# Editing a minibinder against a DUF2442 domain-containing protein

The target is a DUF2442 domain-containing protein from Hyphomicrobiales, possibly a single domain of it: MGAGSSPRVRGELGKTPLARDPDEDRAVAVTPPVSAVAPWRLVAVEAVGETDLKVRFVDGLEGLVHMRDLIWSAKPGVFGALRDPAVFGRVYLERGAVTWPGEIDLAPNAMHDEIARNGYWTLR

The starting design is a helical minibinder of 90 residues: QSREEAIEDLKFWNDRLKRKAKKFENPEILQDHANFFIKLLEQFPEYPKLNEYKKKIAKIVKKGDAEELVKIVKELKKVLKEIKKELEKQ

Here is the predicted structure of the unmutated complex.
């Protein structure tokens, strides 16, 4: 019942904290490194087939991103450009995020959260 | 990464979030990017103004108001430019 077989749909789960504790205004004791300790920065991306990605994060986590359902949805937005396999294959990293020409990109922290949990991230 | 470089990354992602909010067609993707940007803002506790904008963005995302998000991100661009100028003088 683990990774690879989950039919999960993202978006309605409370994975992303939208509110912060009020005490963050007072606890200015640490200026964290802005890049190297952020575990969700990507260091590798590779197109797999026409609609999947294999990714690796700076903390060593690896996983798959399945984009078929998003790309071929009724309203894919900017991701509709990725229906062309030549465009999908132009994936690269920009400032630690999966990116395609045309300012098409994916949030690295959401990707890291899902892959850490399931081993993959299925976008729809 | 220098503080100046980190502010440039923040300016980059601020502009990217604005563009996504203007072209918004998938609320889950926009929410993911806004939450990513909130995480970036948390890395600058020495700028209380950025914490103010972080809180505003979090409330706007919770309401799902992409038009208001564009407005707030445009305001934040000015703040980020001022911070960058101050850093360049150091």
């Amino acid at each position: 019942m683990g990774a690879g077989s989950s039919p999960r749909v993202r978006g309605e789960l409370g994975k992303t904290p939208l509110a912060r504790d009020p005490d963050e205004d007072r606890a200015v004791a640490v200026t964290p490194p802005v890049s190297a300790v952020a575990p969700w920065r990507l260091v590798a991306v590779e197109a797999v087939g026409e609609t999947d990605l294999k990714v690796r994060f700076v903390d060593g986590l690896e996983g798959l991103v399945h984009m078929r359902d998003l790309i071929w949805s009724a309203k894919p937005g900017v991701f509709g450009a990725l229906r062309d396999p030549a465009v999908f294959g132009r994936v690269y990293l920009e400032r630690g995020a999966v990116t395609w020409p045309g300012e098409i990109d994916l949030a690295p922290n959401a990707m890291h959260d899902e892959i850490a949990r399931n081993g993959y991230w299925t976008l729809r | 990464q220098s503080r100046e470089e980190a502010i440039e990354d923040l300016k980059f992602w601020n502009d990217r979030l604005k563009r996504k909010a203007k072209k918004f067609e998938n609320p889950e993707i926009l929410q993911d990017h806004a939450n990513f940007f909130i995480k970036l803002l948390e890395q600058f506790p020495e700028y209380p103004k950025l914490n103010e904008y972080k809180k505003k963005i979090a409330k706007i995302v919770k309401k799902g108001d992409a038009e208001e998000l564009v407005k707030i991100v445009k305001e934040l661009k000015k703040v980020l430019k001022e911070i960058k100028k101050e850093l360049e003088k150091q």

All structures and binding effects described here are model predictions, and experiments might tell a different story. Target residues are always labelled as such; all others belong to the binder.

The site has a charged side and a more hydrophobic side. Binder helix 1 covers the charged side, where D9 forms a salt bridge with target R95, R16 with target E94 and D105, R19 with target E103, and K20 with target D105. F12 rests against target E94 and R95, and W13 against target R95 and A97.

Helix 2 covers the other side. I29 meets target F79, D32 lies against target A110, and L40 touches target W40. F36 nestles against target W40, P108 and N109. H33 links the two sides, hydrogen bonding to the side chain and backbone of target D105 while contacting target L106 and A107.

Each mutant is built from the best design so far, called the parent, and compared with it.

## D9K+N35H+K39D

The mutant D9K+N35H+K39D scores below the parent. K9 still touches target R95, but the salt bridge is gone, its positive charge sits near target R41, and the binder shifts. On helix 2, H35 only grazes target N109, as N35 does, while D39 turns a glancing contact with that residue into a hydrogen bond. Reversing a charge beside target arginines is the likeliest cost, though the edits are not tested separately.

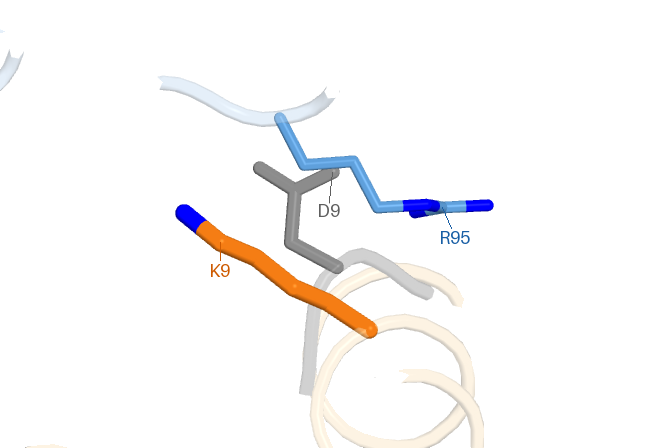
D9K beside target R95, with the old side chain in gray, the new one in orange and the target in blue. Only one of the repeated predictions is pictured each time, with dashes for its possible hydrogen bonds; a bond that most other predictions lack is treated as absent in the text.

## R3K+D32N+H33Y

With R3K+D32N+H33Y, the design scores far below the parent. Position 3 makes no lasting contact in either form. N32 leaves target A110 and only brushes target A107. Y33 keeps the hydrogen bonds to target D105 but loses the packing against target L106 and A107, and the pose moves. Tyrosine may be too long for the space histidine fills, and the change at 32 may add to the damage.

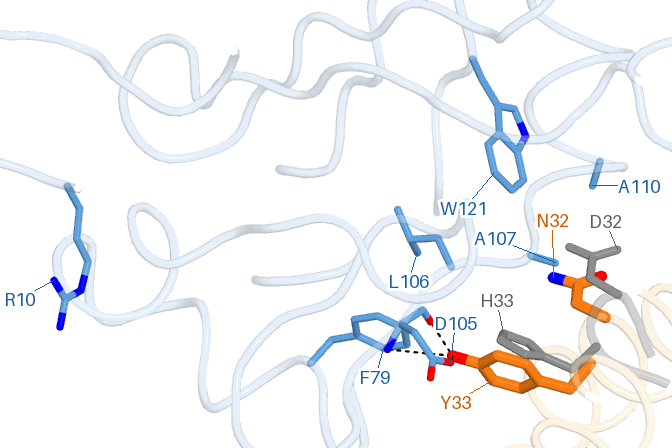
H33Y and D32N with target D105, L106, A107 and A110.

## Q31K+F36Y+K55E

Q31K+F36Y+K55E scores about level with the parent, which stays in place. Y36 lies against target W40, P108 and N109 just as F36 does, and positions 31 and 55 have no stable contact before or after. Tyrosine keeps the flat ring that suits tryptophan and proline surfaces, and its extra hydroxyl appears tolerated.

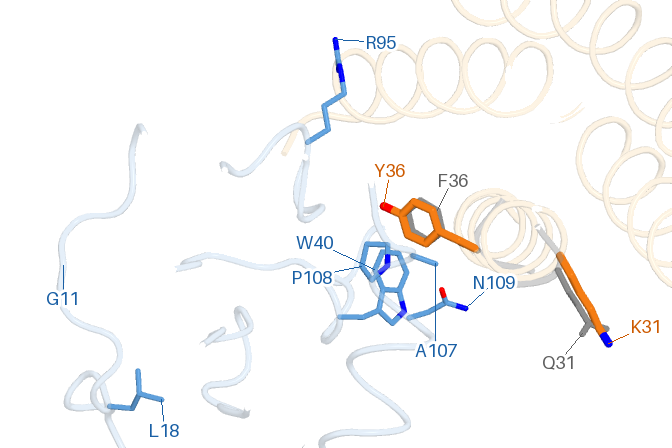
F36Y and Q31K, with target residues including W40, P108 and N109.

## N35R+I38L

The pair N35R+I38L scores on a par with the parent and is not kept. Despite its longer reach, R35 merely skims target N109, and neither side chain at 38 engages the target. H33 loses its hydrogen bond to the backbone of target D105 with no evident penalty, which suggests that this particular bond is dispensable.

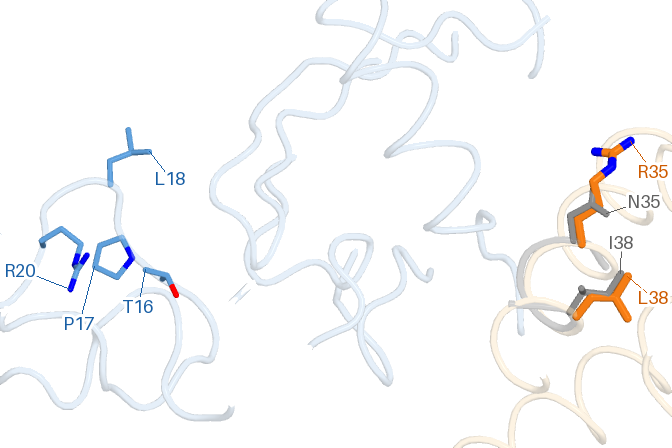
N35R and I38L with target T16, P17, L18 and R20.

## H33Y+F36L

H33Y+F36L scores below the parent. Y33 keeps a hydrogen bond to the side chain of target D105 but loses its other contacts with that residue, while L36 touches the same partners as F36. The binder shifts, R16 gains a hydrogen bond to target T99, and R19 moves its salt bridge from target E103 to target D105.

Both mutants carrying Y33 change pose and fall short, which casts suspicion on the larger ring. Leucine may also cover target W40 less well than a flat aromatic does.

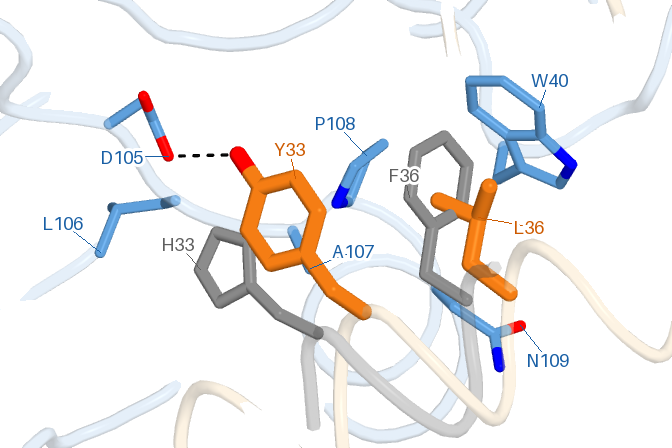
H33Y and F36L with target W40 and the target stretch from D105 to N109.

## R16Y+F36G

The mutant R16Y+F36G scores far below the parent. No reliable bound arrangement is predicted, so only the old contacts can guide an explanation. Tyrosine cannot replace the salt bridges from R16 to target E94 and D105. Glycine leaves no side chain to cover target W40 and P108, and it tends to destabilize helices. Both sides of the interface probably suffer together.

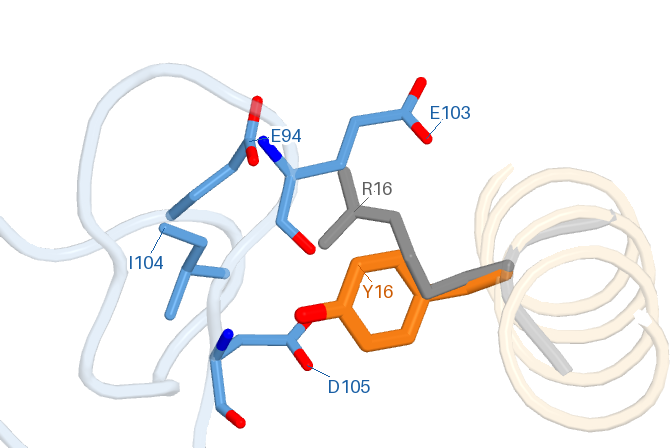
R16Y laid onto the parent's pose, with target E94, E103, I104 and D105.

## R3S+E8Y+W13N

Combining R3S+E8Y+W13N gives a mutant that scores below the parent. Position 3 remains out of steady contact, and Y8 leans on target R95 more fully than E8 does. N13, however, loses the packing that W13 makes against target R95 and A97. Replacing a broad indole ring with a small polar amide plausibly costs more than Y8 recovers.

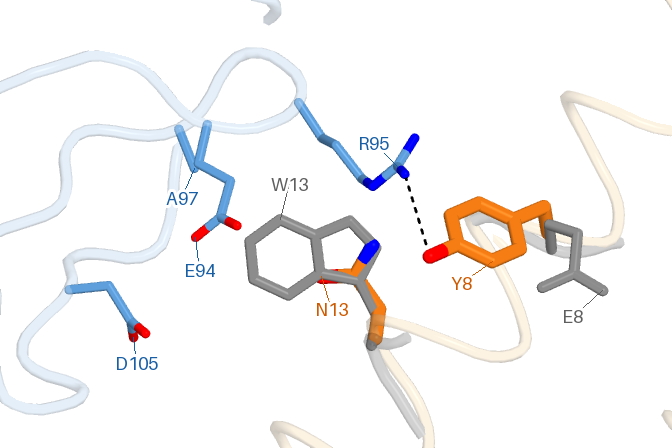
W13N and E8Y with target E94, R95, A97 and D105.

## F12V+R16K

F12V+R16K scores above the parent. The smaller V12 gives up target E94 but still touches target R95. K16 preserves the salt bridges to target E94 and D105, and its packing moves from target E103 to target D105.

The binder settles into a different pose. E5 gains a backbone hydrogen bond with target R95, E8 comes to rest on that arginine, and W13 trades it for target A107. H33 loses some of its contact with target D105. Trimming bulk may let helix 1 seat better, although neither edit can be credited alone. Both are carried forward in the new parent.

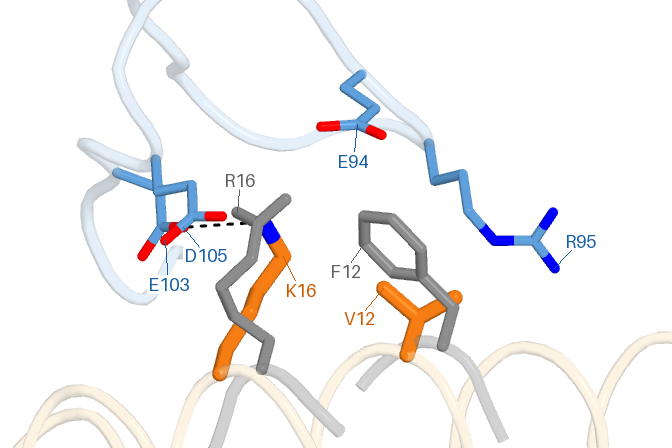
R16K and F12V with target E94, R95, E103 and D105.

## K20R+D32L

K20R+D32L scores below this new parent. Where K20 forms a salt bridge with target D105, R20 instead contacts target V78 and hydrogen bonds to the backbone of target E103. L32 moves from target A110 to target W121. The new contacts apparently fail to repay the old ones, and position 20 shows that keeping a charge does not guarantee keeping its partner.

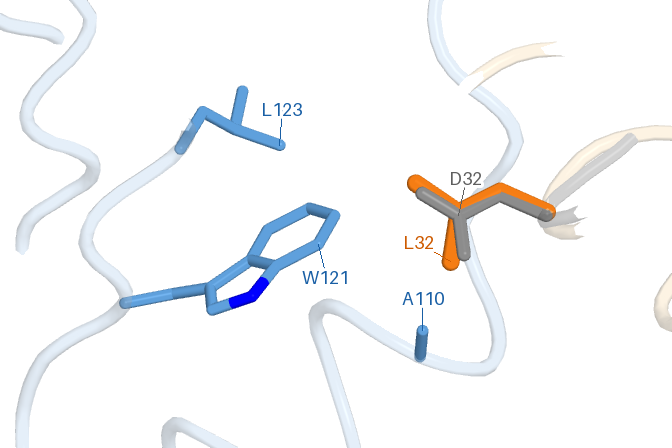
D32L, with the old binder laid onto the new pose, beside target A110, W121 and L123.

## N26V+I29F

With N26V+I29F, the mutant scores below the parent. F29 keeps target F79 and also reaches target L70 and L123, seemingly a good hydrophobic match. Loop residue 26 swaps faint contacts with target L70 and R124 for equally faint ones with target K75, P76 and G77, and K16 loses its packing against target D105. The contacts do not clearly explain the result; valine may suit the loop's backbone less well than asparagine.

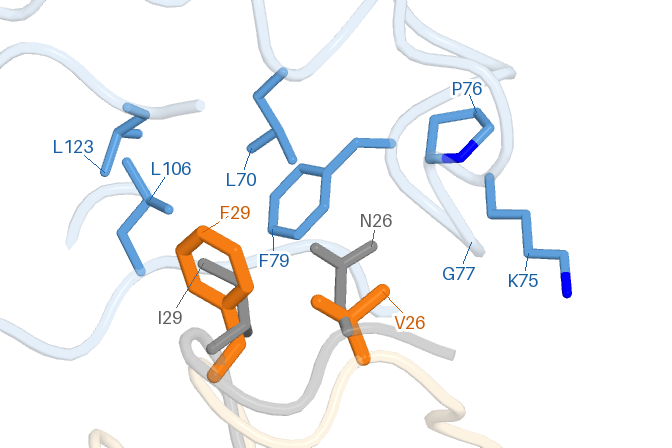
I29F and N26V with target residues including L70, P76, F79 and L123.

## E25G+E28Q

The pair E25G+E28Q scores below the parent. E25 lightly touches target K75 and G77, and G25 retains only the latter. Position 28 has no stable partner either way, while N26 gains a hydrogen bond to the backbone of target R124. These small changes explain little, though glycine may loosen the loop.

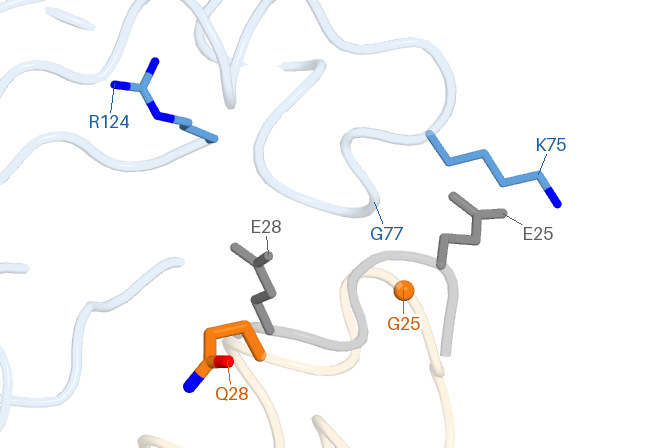
E25G and E28Q with target K75, G77 and R124.

## N26E+E28D

N26E+E28D scores below the parent. E26 loses the marginal contacts of N26 with target L70 and R124, and D28 stays off the target. So little changes at the interface that the cause is unclear. Together with the previous two mutants, this hints that the loop leading into helix 2 matters for the binder's own shape.

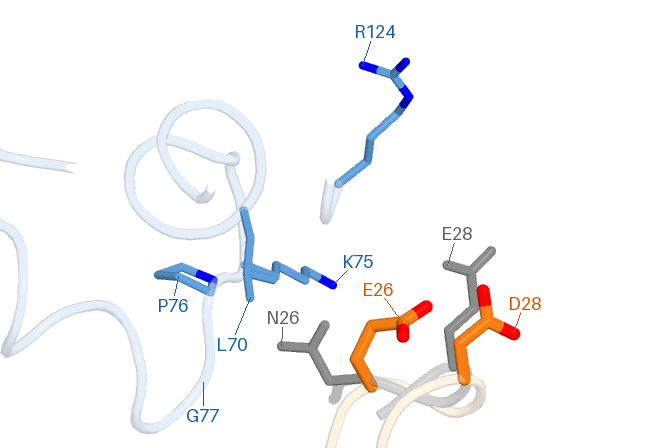
N26E and E28D with target L70, K75, P76, G77 and R124.

## K16H+E25D+F36I

The mutant K16H+E25D+F36I scores far below the parent. Its placement on the target is too uncertain to read contacts from. Histidine is short and mostly neutral, so it is a poor substitute for lysine between target E94 and D105. Isoleucine lacks the flat face that F36 offers target W40, and E25D shortens a loop side chain. As with R16Y+F36G, changing 16 and 36 together is the likely problem.

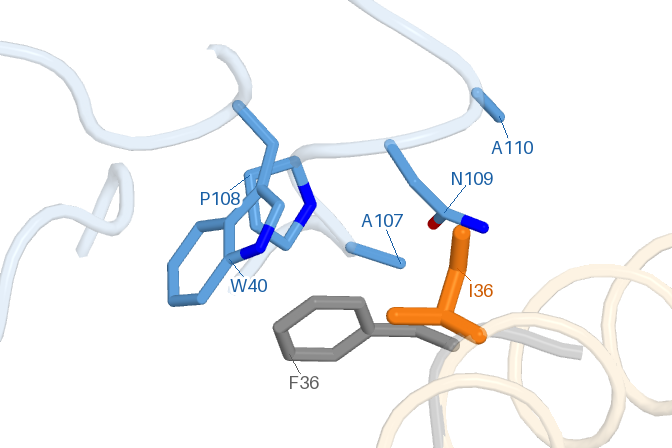
F36I laid onto the parent's pose, with target W40, A107, P108, N109 and A110.

## D9N+Q43E

D9N+Q43E scores far below the parent. In the parent, D9 forms salt bridges with target R41 and R95, whereas N9 manages only a hydrogen bond to the latter. The contacts that E5, E8 and W13 gain with F12V+R16K also disappear. Since position 43 has no steady contact and asparagine is about the size of aspartate, the missing negative charge at 9 is the most plausible cause.

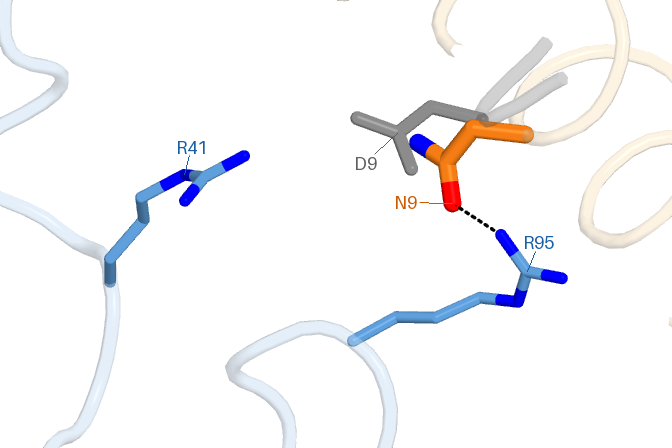
D9N with target R41 and R95.

## E8K+K16R+K39D

Combining E8K+K16R+K39D gives a mutant that scores above the parent. Arginine returns to 16, keeping the salt bridges to target E94 and D105 and adding a hydrogen bond to target T99, as its broad guanidinium group allows. D39 hydrogen bonds to target N109, which K39 only rests against. K8 still lies on target R95, despite the like charge. Elsewhere, D9 gains contact with target W40 and V12 loses target R95.

The new hydrogen bonds may outweigh any repulsion at 8, but no edit is isolated. K39D also appears in the unsuccessful D9K+N35H+K39D, so one combination is not enough to judge an edit. All three edits pass into the new parent.

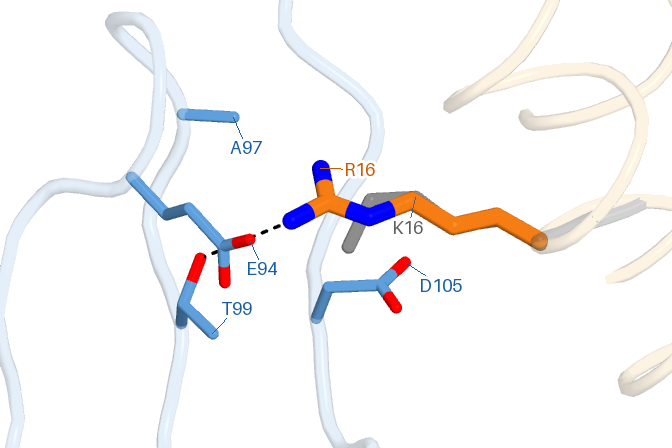
K16R, with the old binder laid onto the new pose, beside target E94, A97, T99 and D105.

## Q1L+N26W+F44N

Q1L+N26W+F44N scores far below the parent. Q1 makes a backbone hydrogen bond with target A36 and touches target A38, while L1 only grazes target R41. Neither W26 nor N44 holds a target contact. The pose shifts, bringing F24 against target P76 and G77 but costing H33 its hydrogen bond to target D105 and its packing against target L106. Losing F44 might also disturb the binder's own fold, so the blame cannot be assigned to one edit.

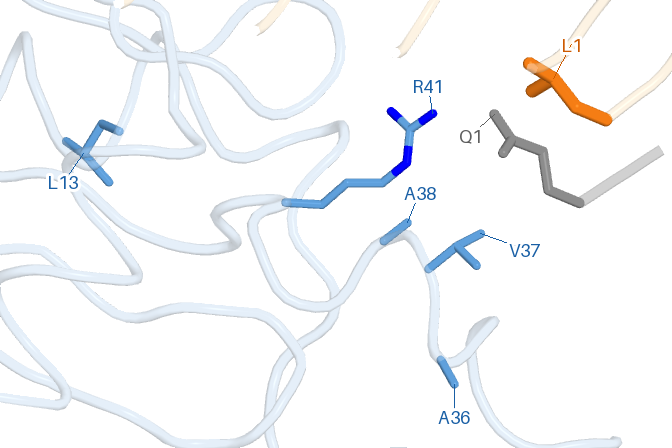
Q1L with target L13, A36, V37, A38 and R41.

## A6Q+F36H+Q43E

With A6Q+F36H+Q43E, the design scores below the parent. Positions 6 and 43 stay clear of the target. H36 keeps the partners of F36 and adds a hydrogen bond to target N109, while D9 slips off target W40. A smaller, more polar ring may suit this hydrophobic patch less well. Q43E is shared with another unsuccessful mutant, however, so an indirect cost there is also possible.

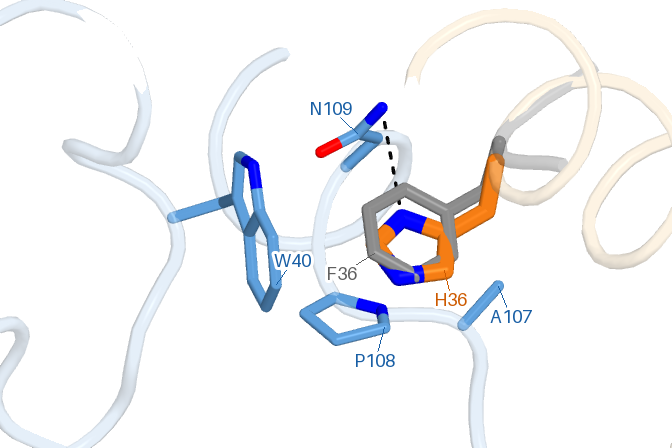
F36H with target W40, A107, P108 and N109.

## S2D+R3F+D32N

The mutant S2D+R3F+D32N scores far below the parent. No trustworthy pose emerges. Of the edited residues, only D32 steadily touches the target in the parent, at target A110. Both mutants containing D32N fall a long way, which suggests that aspartate matters, although its packing contact does not reveal why and both mutants also alter R3.

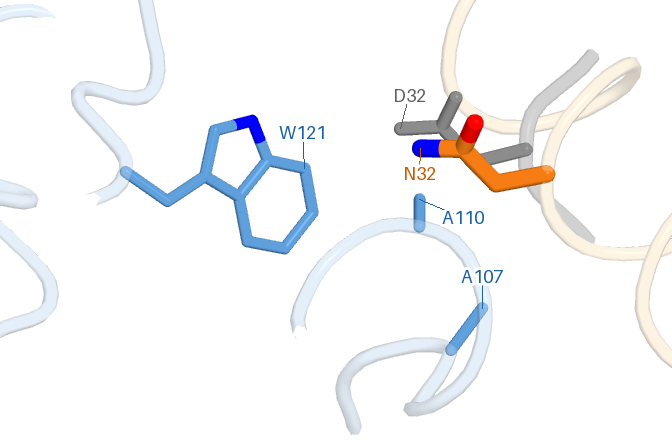
D32N with target A107, A110 and W121.

## The resulting design

The best design overall comes from F12V+R16K followed by E8K+K16R+K39D, and it scores above the start with a confidently predicted interface. Because position 16 reverts, the net change is E8K+F12V+K39D.

Its sequence is: QSREEAIKDLKVWNDRLKRKAKKFENPEILQDHANFFIDLLEQFPEYPKLNEYKKKIAKIVKKGDAEELVKIVKELKKVLKEIKKELEKQ

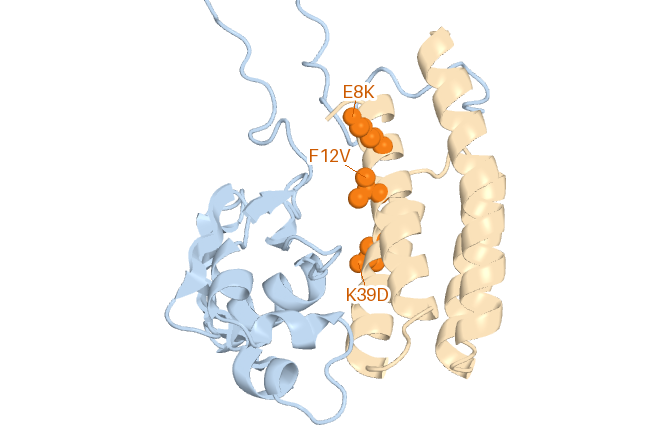
The whole final complex, with the target in pale blue, the binder in pale orange and the side chains that differ from the start as orange spheres.

## What this target wants from a binder

On helix 1, the predictions favor complementary charges: an aspartate at 9 for target R41 and R95, and a long positive side chain, arginine or lysine, at 16 for target E94 and D105. R19 and K20 extend this pairing to target E103 and D105. A large aromatic at 13 covers target A97, L106, A107 and P108, while valine suffices at 12.

On helix 2, they favor histidine at 33 against target D105, and phenylalanine or tyrosine at 36 against target W40 and P108. The best design supports these with I29 on target F79, D32 on target A110, L40 on target W40, and D39 hydrogen bonded to target N109.

The predictions disfavor mutants that neutralize or reverse the charge at 9, remove it at 16, shrink 13, enlarge 33, replace D32, or put a small, aliphatic or more polar side chain at 36. Mutants altering loop residues 25 and 26 also fare poorly. Since every mutant combines edits, these preferences are inferences, but they consistently suggest that preserving the central charge pairs and aromatic packing does more for predicted binding than adding contacts at the rim.